Changing an antibody Fv against a Diphyllobothriidae bromo domain-containing protein

The target is a bromo domain-containing protein from Diphyllobothriidae.

Target sequence: MNDSVSSLAARLRPVLEAVKAHKLAGPFLRPVTAAEAPGYFSLIVFPIDLRTMTERLKNRYYVQKELFIADMRRMFHNCRTYNLPESDLYKNVSTIETFFIRKMKEAGLWDG

Starting Fv, numbered sequentially along each chain: VH: EVQLVESGGGLVQPGGSLRLSCAASGFTVSDSAMSWVRQAPGKGLEWVSVIYSWGSTYYADSVKGRFTISRHNSKNTLYLQMNSLRAEDTAVYYCARNNENGLVWGQGTTVTVSS VL: DIVMTQSPSFLSASVGDRVTITCRASQGIYSFFLAWYQQKPGKAPKLLIYAASKLASGVPSRFSGSGSGTEFTLTISSLQPEDFATYYCQQESYGSPPTFGQGTKLEIK

Computed backbone of the complex, before any changes:
């Protein structure tokens, strides 16, 4: 593992920990289970959650910041796909997404 | 096998309080969404409250501010604290586990709110 | 909130009849959110059908469910005396409170 991947991981870690600590992050902290979410895996082909992202960060999977952004965006998209628009989870994901983008900008990792 | 056994029902005066308990076996309460559902005499089923595995709680409008759902993980027990009880709270109260195959129900405990 | 509306509210039928109960959701829902329950007097509700069409364990094959979107049905293909009960549909959205239909009371002539 080279120094640029380790440097990126060090920059991404505070962002990931901030998202995990967010008051609305609870539903995303662990993988979704079929026991709690009926039909989830028949609708969501590529599940992702903050625990899995934590393991990926630890294992240096994020060789580019775009991979980290893609996992986070997929998490938000999965939430909006599965949950009804009137649900709290659907509404809350926009708040978490805005917070995520702000943390990425503060870390100098957001191109836009 | 999953079992849910409710207790703590009884007769109480308006304005009084009761705490319902639901002892669970065959699964871990903190790993599931857990609900209270009630049924007034001769009426349909009404959802009361839910607690999700991550700890968020939700309440029907008719009970907000008066009822509190909680759990005790080491006792594997779900609770419903009912305060400021009214006559319209008279019902059989069911504990239910949310599961991929629908709700799993307890046998219910009866709450009667009357002078 | 998703309002679940059942029809009819009351149904009288004879042993051997085919009976159909309809449940309408106020907005479209995934079929895996929809369940049907049977409740006999003095007893807790019992799961009949989950995921709109899947038969729960131990439920006789004369019960079936179908539907998608906003319309769902429960069918009893040949009514038996023990089927006297009230039937409820229920939606169970993840992250949203479950809601029940008002019930359909089925009486056997």

All structures and effects on binding described here are a prediction model's estimates, presumably sensible ones, and none has been measured.

1. The first variant is heavy-chain p.Ser32Ala + light-chain p.Phe33Trp. The serine grazes target Glu36, and the phenylalanine rests against target Tyr82. The pair is predicted to stabilize the complex, and both changes are carried forward. Alanine remains marginal, whereas tryptophan hydrogen-bonds to target Tyr82 and packs against it, Pro38 and Leu84. The larger ring, with its NH donor, is a plausible source of the gain, although the two changes are not tested separately.

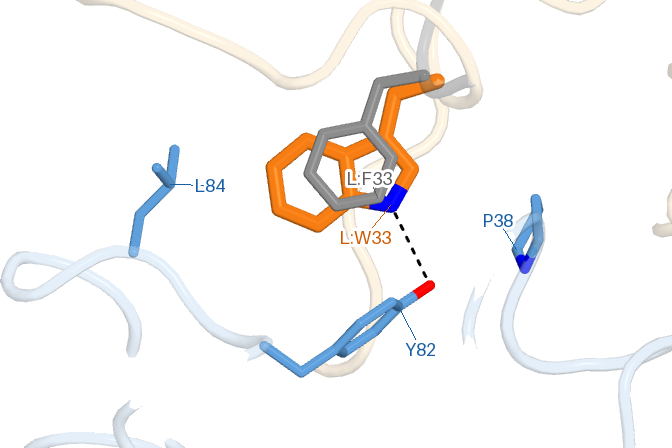
Light-chain p.Phe33Trp, with the old side chain in gray, the new one in orange, and target Pro38, Tyr82 and Leu84 in blue. Here and below, any dashes link polar atoms that lie close in one sampled model; the discussion ignores those that don't recur across predictions.

2. Light-chain p.Ser96Gly removes a CDR-L3 side chain that only brushes target Ser87. Predicted affinity is about the same as for the best design so far, so serine stays. Glycine makes no lasting contact with the target, which suggests that the serine's light touch contributes little.

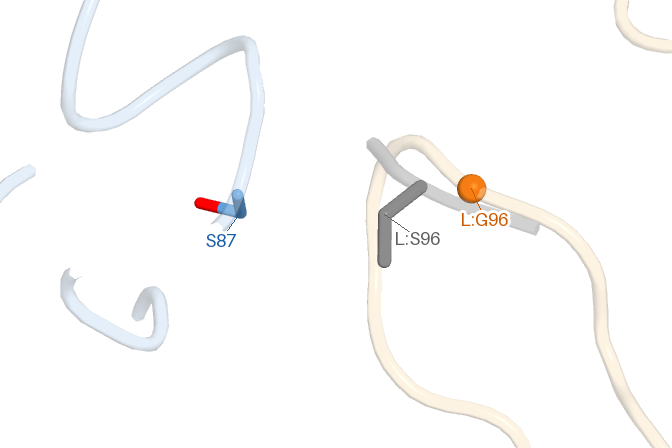
Light-chain p.Ser96Gly beside target Ser87.

3. Light-chain p.Gly28Tyr + p.Gly95Tyr replaces glycines that lie just within reach of the target, the first at Leu84 and the second at Asp88 and Leu89. This variant is a far poorer predicted binder and is discarded. Light-chain Tyr28 stays peripheral, while Tyr95 packs against target Pro27 and Leu89. These contacts do not explain the loss; one or both loops may need the backbone freedom of glycine.

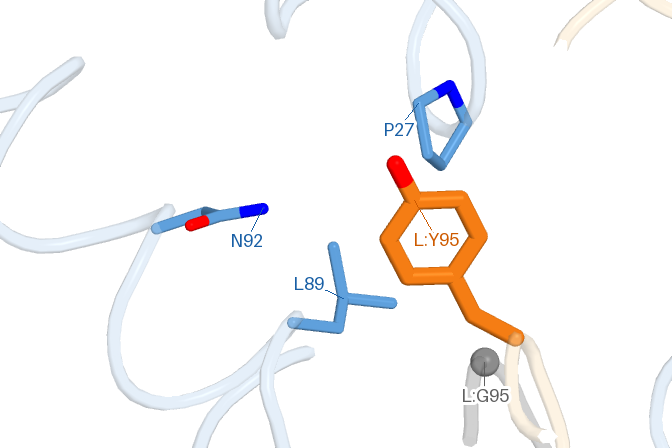
Light-chain p.Gly95Tyr with target Pro27, Leu89 and Asn92.

4. Heavy-chain p.Asn98Leu + light-chain p.Glu92Arg alters the third CDR of each chain, where the asparagine skims target Ala35 and the glutamate skims target Pro38. Predicted affinity is higher, and this becomes the best design so far. Leucine is no more engaged than asparagine was, but arginine lies against target Pro38 and hydrogen-bonds to the Ala35 backbone. Its long side chain can donate to a backbone carbonyl, as glutamate cannot, and so may suit this loop better.

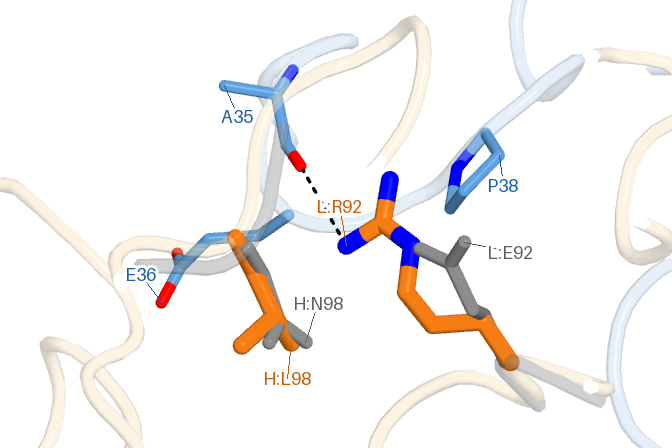
Light-chain p.Glu92Arg and heavy-chain p.Asn98Leu near target Ala35, Glu36 and Pro38.

5. Heavy-chain p.Tyr52Trp enlarges a CDR-H2 ring that scarcely reaches target Glu36. The variant is expected to be a stronger binder, and the change is kept. Tryptophan now packs against that glutamate, although light-chain Arg92 loses its hydrogen bond to the target Ala35 backbone. The broader ring probably helps by covering more of the glutamate, whose hydrocarbon stem offers a packing surface despite its charged tip.

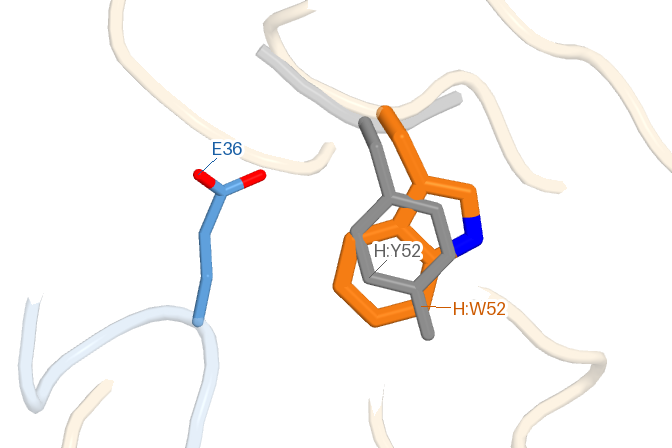
Heavy-chain p.Tyr52Trp next to target Glu36.

6. Light-chain p.Phe32Tyr + p.Tyr94Asn changes two aromatic residues. The phenylalanine covers target Pro38, Gly39, Leu43 and Tyr82, and the tyrosine sits among target Glu36, Ala37, Tyr82 and Leu89. The pair is predicted to destabilize the complex greatly and is dropped. The Fv shifts, leaving light-chain Tyr32 on target Gly39 and Ser42, and light-chain Asn94 on only Ala37 and Tyr82. Hydrogen bonds from heavy-chain Tyr58 to target Asp88 and from light-chain Tyr30 to the target Thr81 backbone disappear. Asparagine may be too small to hold the Fv in place, though this variant alone cannot assign the loss.

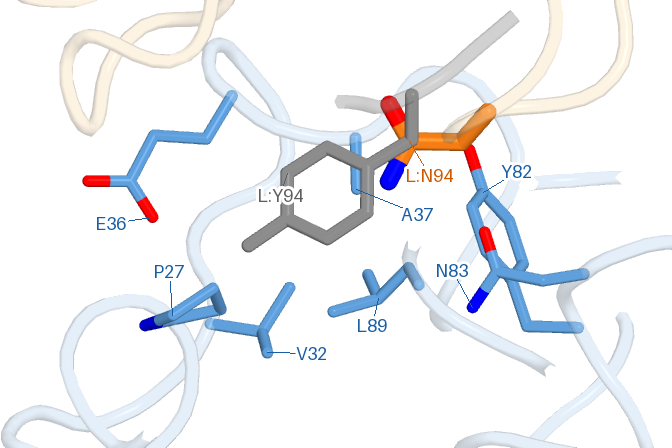
Light-chain p.Tyr94Asn amid target residues including Glu36, Ala37, Tyr82 and Leu89.

7. Heavy-chain p.Ala33Gln + p.Trp52Arg replaces two residues that both lean on target Glu36. By the model, the result is less likely to bind, and neither change is kept. Glutamine maintains the contact, but arginine hardly meets the glutamate despite its opposite charge. Heavy-chain Tyr58 stops packing against target Asp88, while the light-chain Gly95 backbone gains a hydrogen bond to target Asn83. Loss of the tryptophan's cover, crowding by glutamine, or both could be responsible.

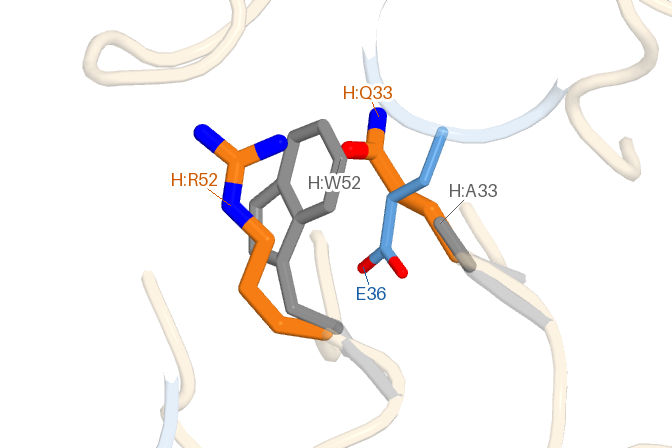
Heavy-chain p.Ala33Gln + p.Trp52Arg around target Glu36.

8. In heavy-chain p.Glu100Arg + light-chain p.Tyr30Asn, the outgoing glutamate touches target Ala34. The tyrosine lies on target Leu43 and Tyr82 and hydrogen-bonds to the Thr81 backbone. Predicted affinity is lower, so the best design so far stands. Arginine retains the Ala34 contact, but asparagine manages only a faint touch on Leu43. Light-chain Phe32 trades target Tyr82 for Ser42, and light-chain Arg92 regains its bond to target Ala35. Lost aromatic packing is a reasonable explanation, though the charge reversal may also count.

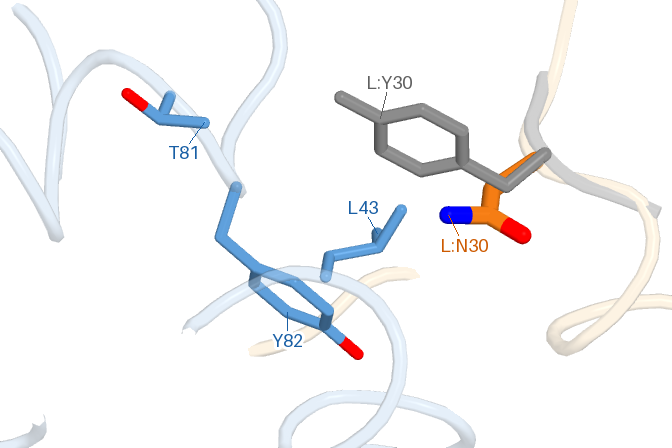
Light-chain p.Tyr30Asn with target Leu43, Thr81 and Tyr82.

9. Heavy-chain p.Trp54Leu + p.Asn99Val replaces a CDR-H2 tryptophan lying over target Gly26 and Pro27 and a CDR-H3 asparagine that grazes target Ala35. The variant is expected to be a much weaker binder and is set aside. The model cannot place this Fv reliably, so its contacts cannot be described. A flat ring may fit the glycine-proline surface better than branched leucine does, but the valine could also disturb its own loop.

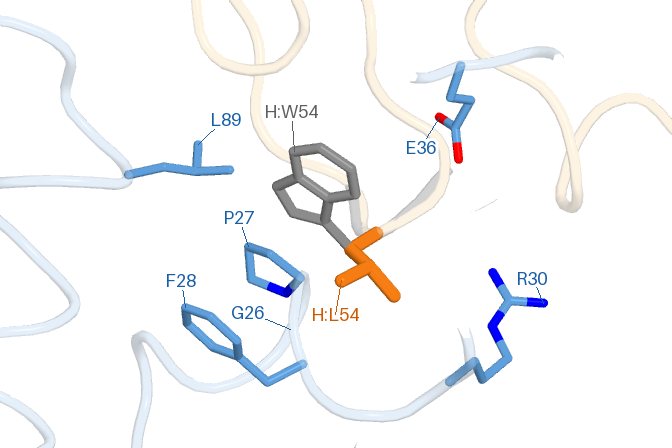
Heavy-chain p.Trp54Leu, laid onto the earlier design's pose, near target residues including Gly26, Pro27 and Leu89.

10. Heavy-chain p.Leu98Asn restores the starting residue where leucine makes glancing contact with target Ala35. Predicted affinity is essentially unchanged, and leucine remains. Asparagine lightly touches target Ala35 and Glu36, and the heavy-chain Ala33 backbone gains a hydrogen bond to the latter. Because the reversal matters so little, light-chain Arg92 probably supplies most of the gain in variant 4.

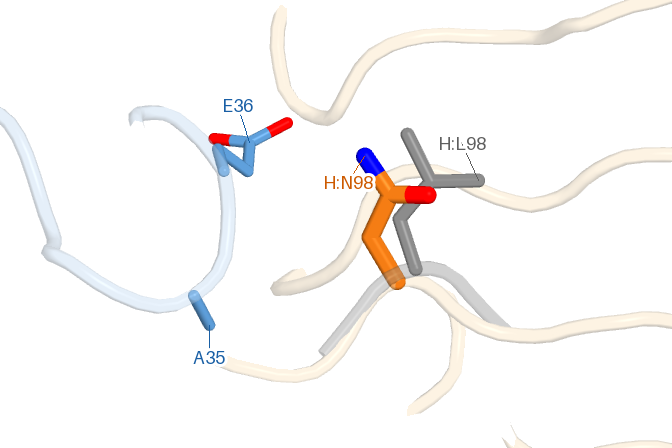
Heavy-chain p.Leu98Asn beside target Ala35 and Glu36.

11. Light-chain p.Gln27Asp + p.Phe32Ser falls within CDR-L1. The glutamine touches target Leu84 and hydrogen-bonds to Glu86, while the phenylalanine spans target Pro38, Gly39, Leu43 and Tyr82. The variant is a comparable predicted binder and is not adopted. Aspartate brings a like charge close to target Glu86, whereas serine touches target Pro38 and hydrogen-bonds to its backbone. Light-chain Arg92 also recovers its bond to target Ala35. The new bonds may offset the repulsion and lost packing, or these positions may simply matter little.

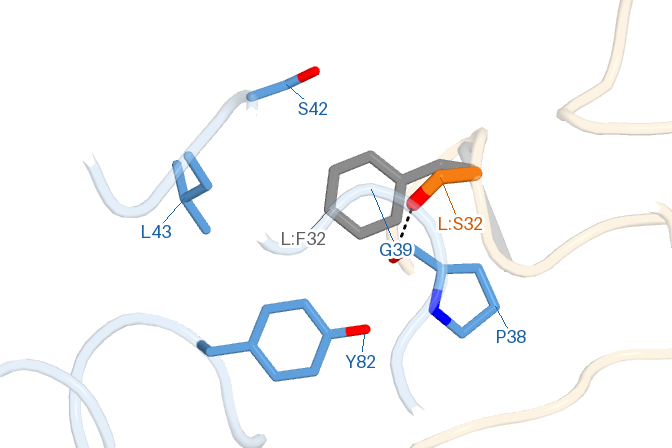
Light-chain p.Phe32Ser with target Pro38, Gly39, Ser42, Leu43 and Tyr82.

12. Light-chain p.Phe32Tyr, now alone, adds a hydroxyl to the ring covering target Pro38, Gly39, Leu43 and Tyr82. The complex is predicted to be about as stable as before, and phenylalanine stays. Tyrosine packs against target Pro38, Gly39 and Ser42 and hydrogen-bonds to that serine. Meanwhile, light-chain Tyr30 moves its hydrogen bond from the backbone of target Thr81 to that of Gly39. This tolerance suggests that the loss in variant 6 comes from light-chain p.Tyr94Asn, alone or in combination.

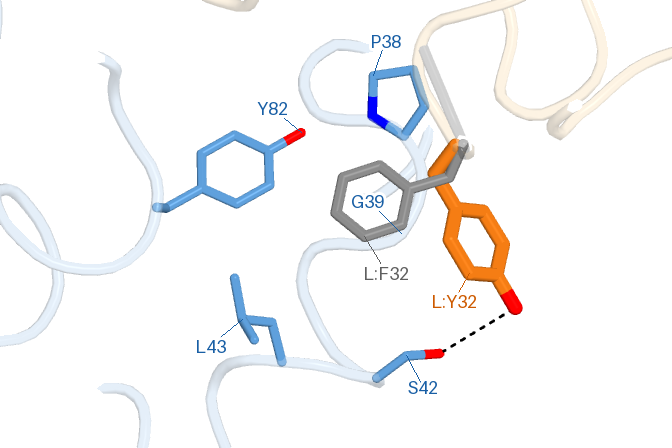
Light-chain p.Phe32Tyr with target Pro38, Gly39, Ser42, Leu43 and Tyr82.

13. Heavy-chain p.Ser53Glu replaces a CDR-H2 serine that hydrogen-bonds to target Glu36 through both backbone and side chain. The change is predicted to destabilize the complex and is rejected. The new glutamate sits against Glu36 without those bonds, and heavy-chain Ala33 and Trp52 lose their packing there. Contacts gained by heavy-chain Trp54 with target Leu89 and by heavy-chain Glu100 with target Ala35 do not compensate. The likely cause is the exchange of a small hydrogen-bond donor for a repelling charge.

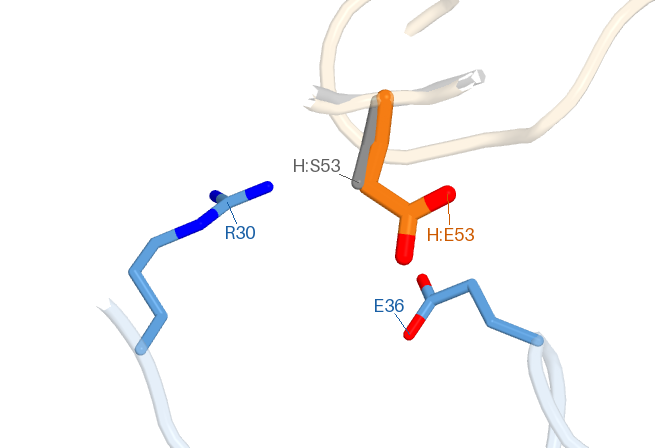
Heavy-chain p.Ser53Glu near target Arg30 and Glu36.

14. Heavy-chain p.Trp52Leu + light-chain p.Tyr94Phe trims the tryptophan on target Glu36 and the tyrosine among target Glu36, Ala37, Tyr82 and Leu89. Predicted affinity is far lower, and both changes are dropped. Leucine scarcely reaches Glu36, heavy-chain Ala33 loses its packing there, and light-chain Trp33 comes away from target Pro38. Phenylalanine keeps the tyrosine's packing partners. Uncovering Glu36 probably contributes, but a role for the missing hydroxyl cannot be excluded.

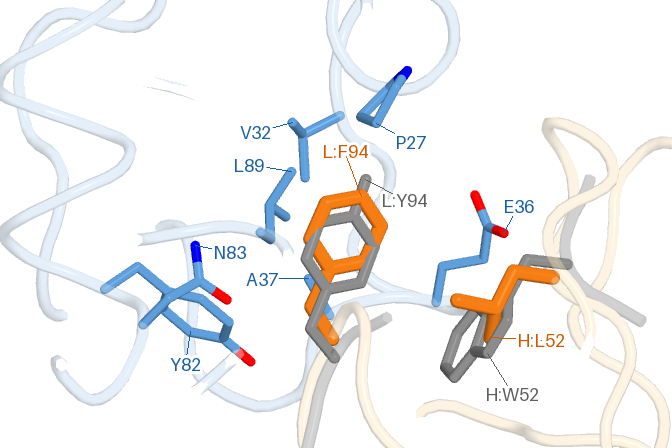
Light-chain p.Tyr94Phe and heavy-chain p.Trp52Leu with target residues including Glu36, Ala37, Tyr82 and Leu89.

15. Heavy-chain p.Ala33Tyr + light-chain p.Gln27His replaces the alanine against target Glu36 and the glutamine that touches target Leu84 and hydrogen-bonds to Glu86. The model makes this variant much less likely to bind, and it is not kept. Tyrosine contacts Glu36 while heavy-chain Trp52 ceases to, and histidine meets Glu86 without a hydrogen bond. Heavy-chain Glu100 and light-chain Arg92 gain bonds to the target Ala35 backbone, and light-chain Ile2 reaches target Leu84, without rescuing the variant. The bulky tyrosine may displace the tryptophan, though the histidine's share is unknown.

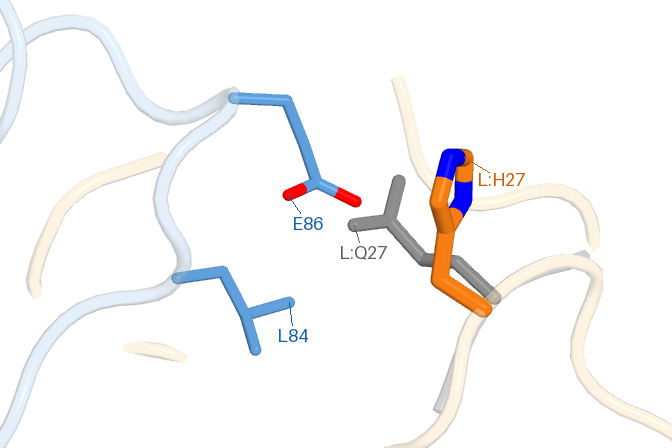
Light-chain p.Gln27His beside target Leu84 and Glu86.

16. Heavy-chain p.Tyr58Gly + light-chain p.Tyr30Trp changes two tyrosines. The first packs against and hydrogen-bonds to target Asp88; the second lies on target Leu43 and Tyr82 and bonds to the Thr81 backbone. Predicted affinity hardly moves, and the best design so far is unchanged. Glycine has no persistent contact, while tryptophan keeps Leu43 and bonds to the Tyr82 backbone. Light-chain Phe32 trades target Tyr82 for Ser42, and light-chain Arg92 again bonds to target Ala35. The Asp88 contact may be dispensable, or the tryptophan may make up for it.

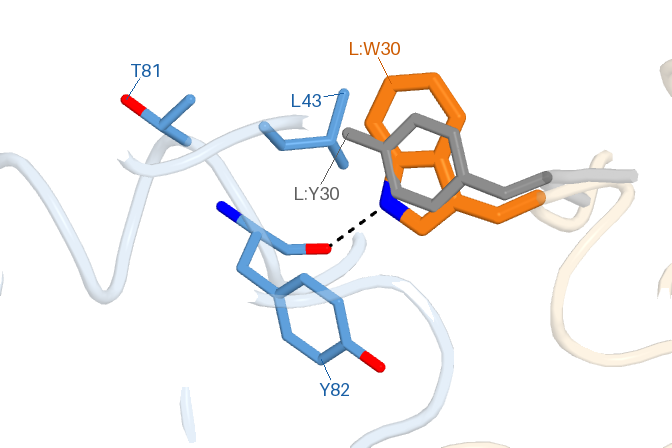
Light-chain p.Tyr30Trp with target Leu43, Thr81 and Tyr82.

17. Heavy-chain p.Ala33Gly + light-chain p.Ser93Gln shrinks the CDR-H1 alanine against target Glu36 and lengthens a CDR-L3 serine that has no consistent target contact. The variant is a better predicted binder, and both changes are carried forward. The glycine backbone hydrogen-bonds to Glu36, while glutamine just brushes target Leu84 and Ser87. Light-chain Arg92 regains its bond to target Ala35, and light-chain Gln27 stops packing against target Leu84. Removing the methyl group may ease the glutamate's approach to the backbone, although alanine sometimes permits the same bond and neither change is tested alone.

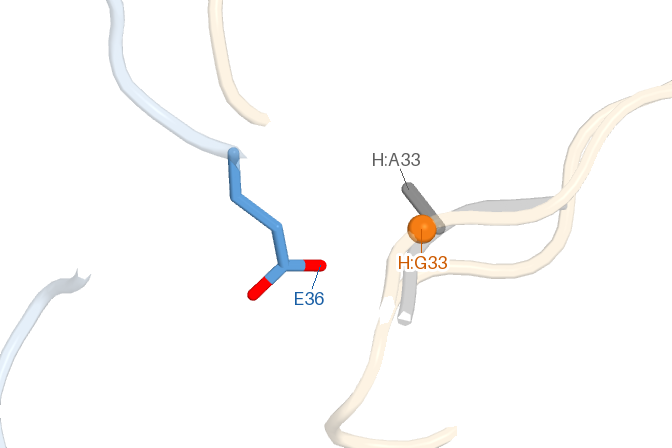
Heavy-chain p.Ala33Gly next to target Glu36.

18. Heavy-chain p.Tyr58Arg + light-chain p.Tyr94Lys puts positive charges in place of the tyrosine bonded to target Asp88 and the tyrosine among target Glu36, Ala37, Tyr82 and Leu89. The result is expected to be a weaker binder and is discarded. Arginine forms a salt bridge with Asp88. Lysine bonds to the target Pro27 backbone and runs along Val32, Ala37, Tyr82 and Leu89, but no longer covers Glu36. Light-chain Tyr30 loses a bond to the target Tyr82 backbone, and light-chain Phe32 leaves target Pro38 and Tyr82 for Ser42. The new polar contacts apparently do not repay the lost aromatic packing.

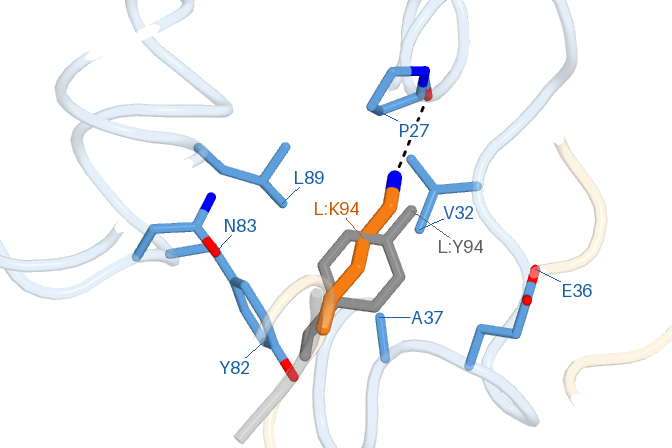
Light-chain p.Tyr94Lys amid target residues including Pro27, Val32, Ala37, Tyr82 and Leu89.

The best design overall is variant 17, a far better predicted binder than the starting Fv, with a confidently modelled interface. It carries heavy-chain p.Ser32Ala + p.Ala33Gly + p.Tyr52Trp + p.Asn98Leu and light-chain p.Phe33Trp + p.Glu92Arg + p.Ser93Gln.

Final sequence: VH: EVQLVESGGGLVQPGGSLRLSCAASGFTVSDAGMSWVRQAPGKGLEWVSVIWSWGSTYYADSVKGRFTISRHNSKNTLYLQMNSLRAEDTAVYYCARLNENGLVWGQGTTVTVSS VL: DIVMTQSPSFLSASVGDRVTITCRASQGIYSFWLAWYQQKPGKAPKLLIYAASKLASGVPSRFSGSGSGTEFTLTISSLQPEDFATYYCQQRQYGSPPTFGQGTKLEIK

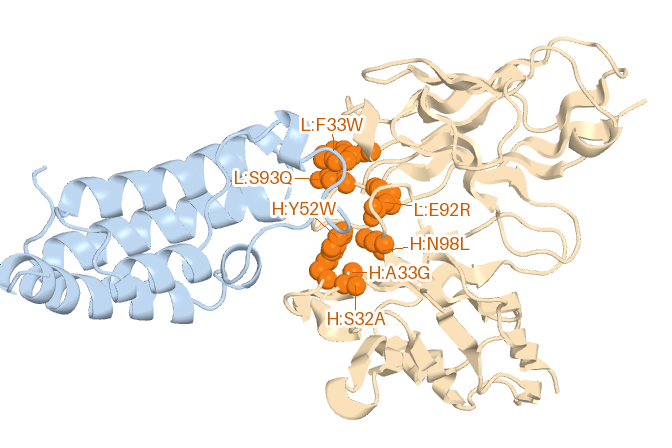
The whole final complex, with the target in pale blue, the binder in pale orange, and side chains that differ from the start as orange spheres.

The predictions favor a binder that closely surrounds target Glu36. On the heavy chain, this means a broad tryptophan ring at position 52, a small hydrogen-bond donor such as serine at 53, and very little bulk at 33. Single changes support the first two preferences, while the third is inferred from pairs. Heavy-chain Trp54, over target Gly26 and Pro27, also appears worth preserving.

On the light chain, the predictions favor aromatic residues around target Tyr82: tryptophan at position 33, tyrosine at 94, and a large ring able to donate a hydrogen bond at 30. They also favor light-chain Arg92, which reaches target Pro38 and the Ala35 backbone. These preferences rest largely on paired changes. Light-chain positions 32 and 96 and heavy-chain position 98 seem more tolerant.

The predictions argue against a negative charge beside target Glu36 and, less directly, against bulky residues at heavy-chain position 33 or tyrosines replacing light-chain Gly28 and Gly95 together. They also disfavor trading the central aromatic rings for smaller or charged side chains, even when a new hydrogen bond or salt bridge appears.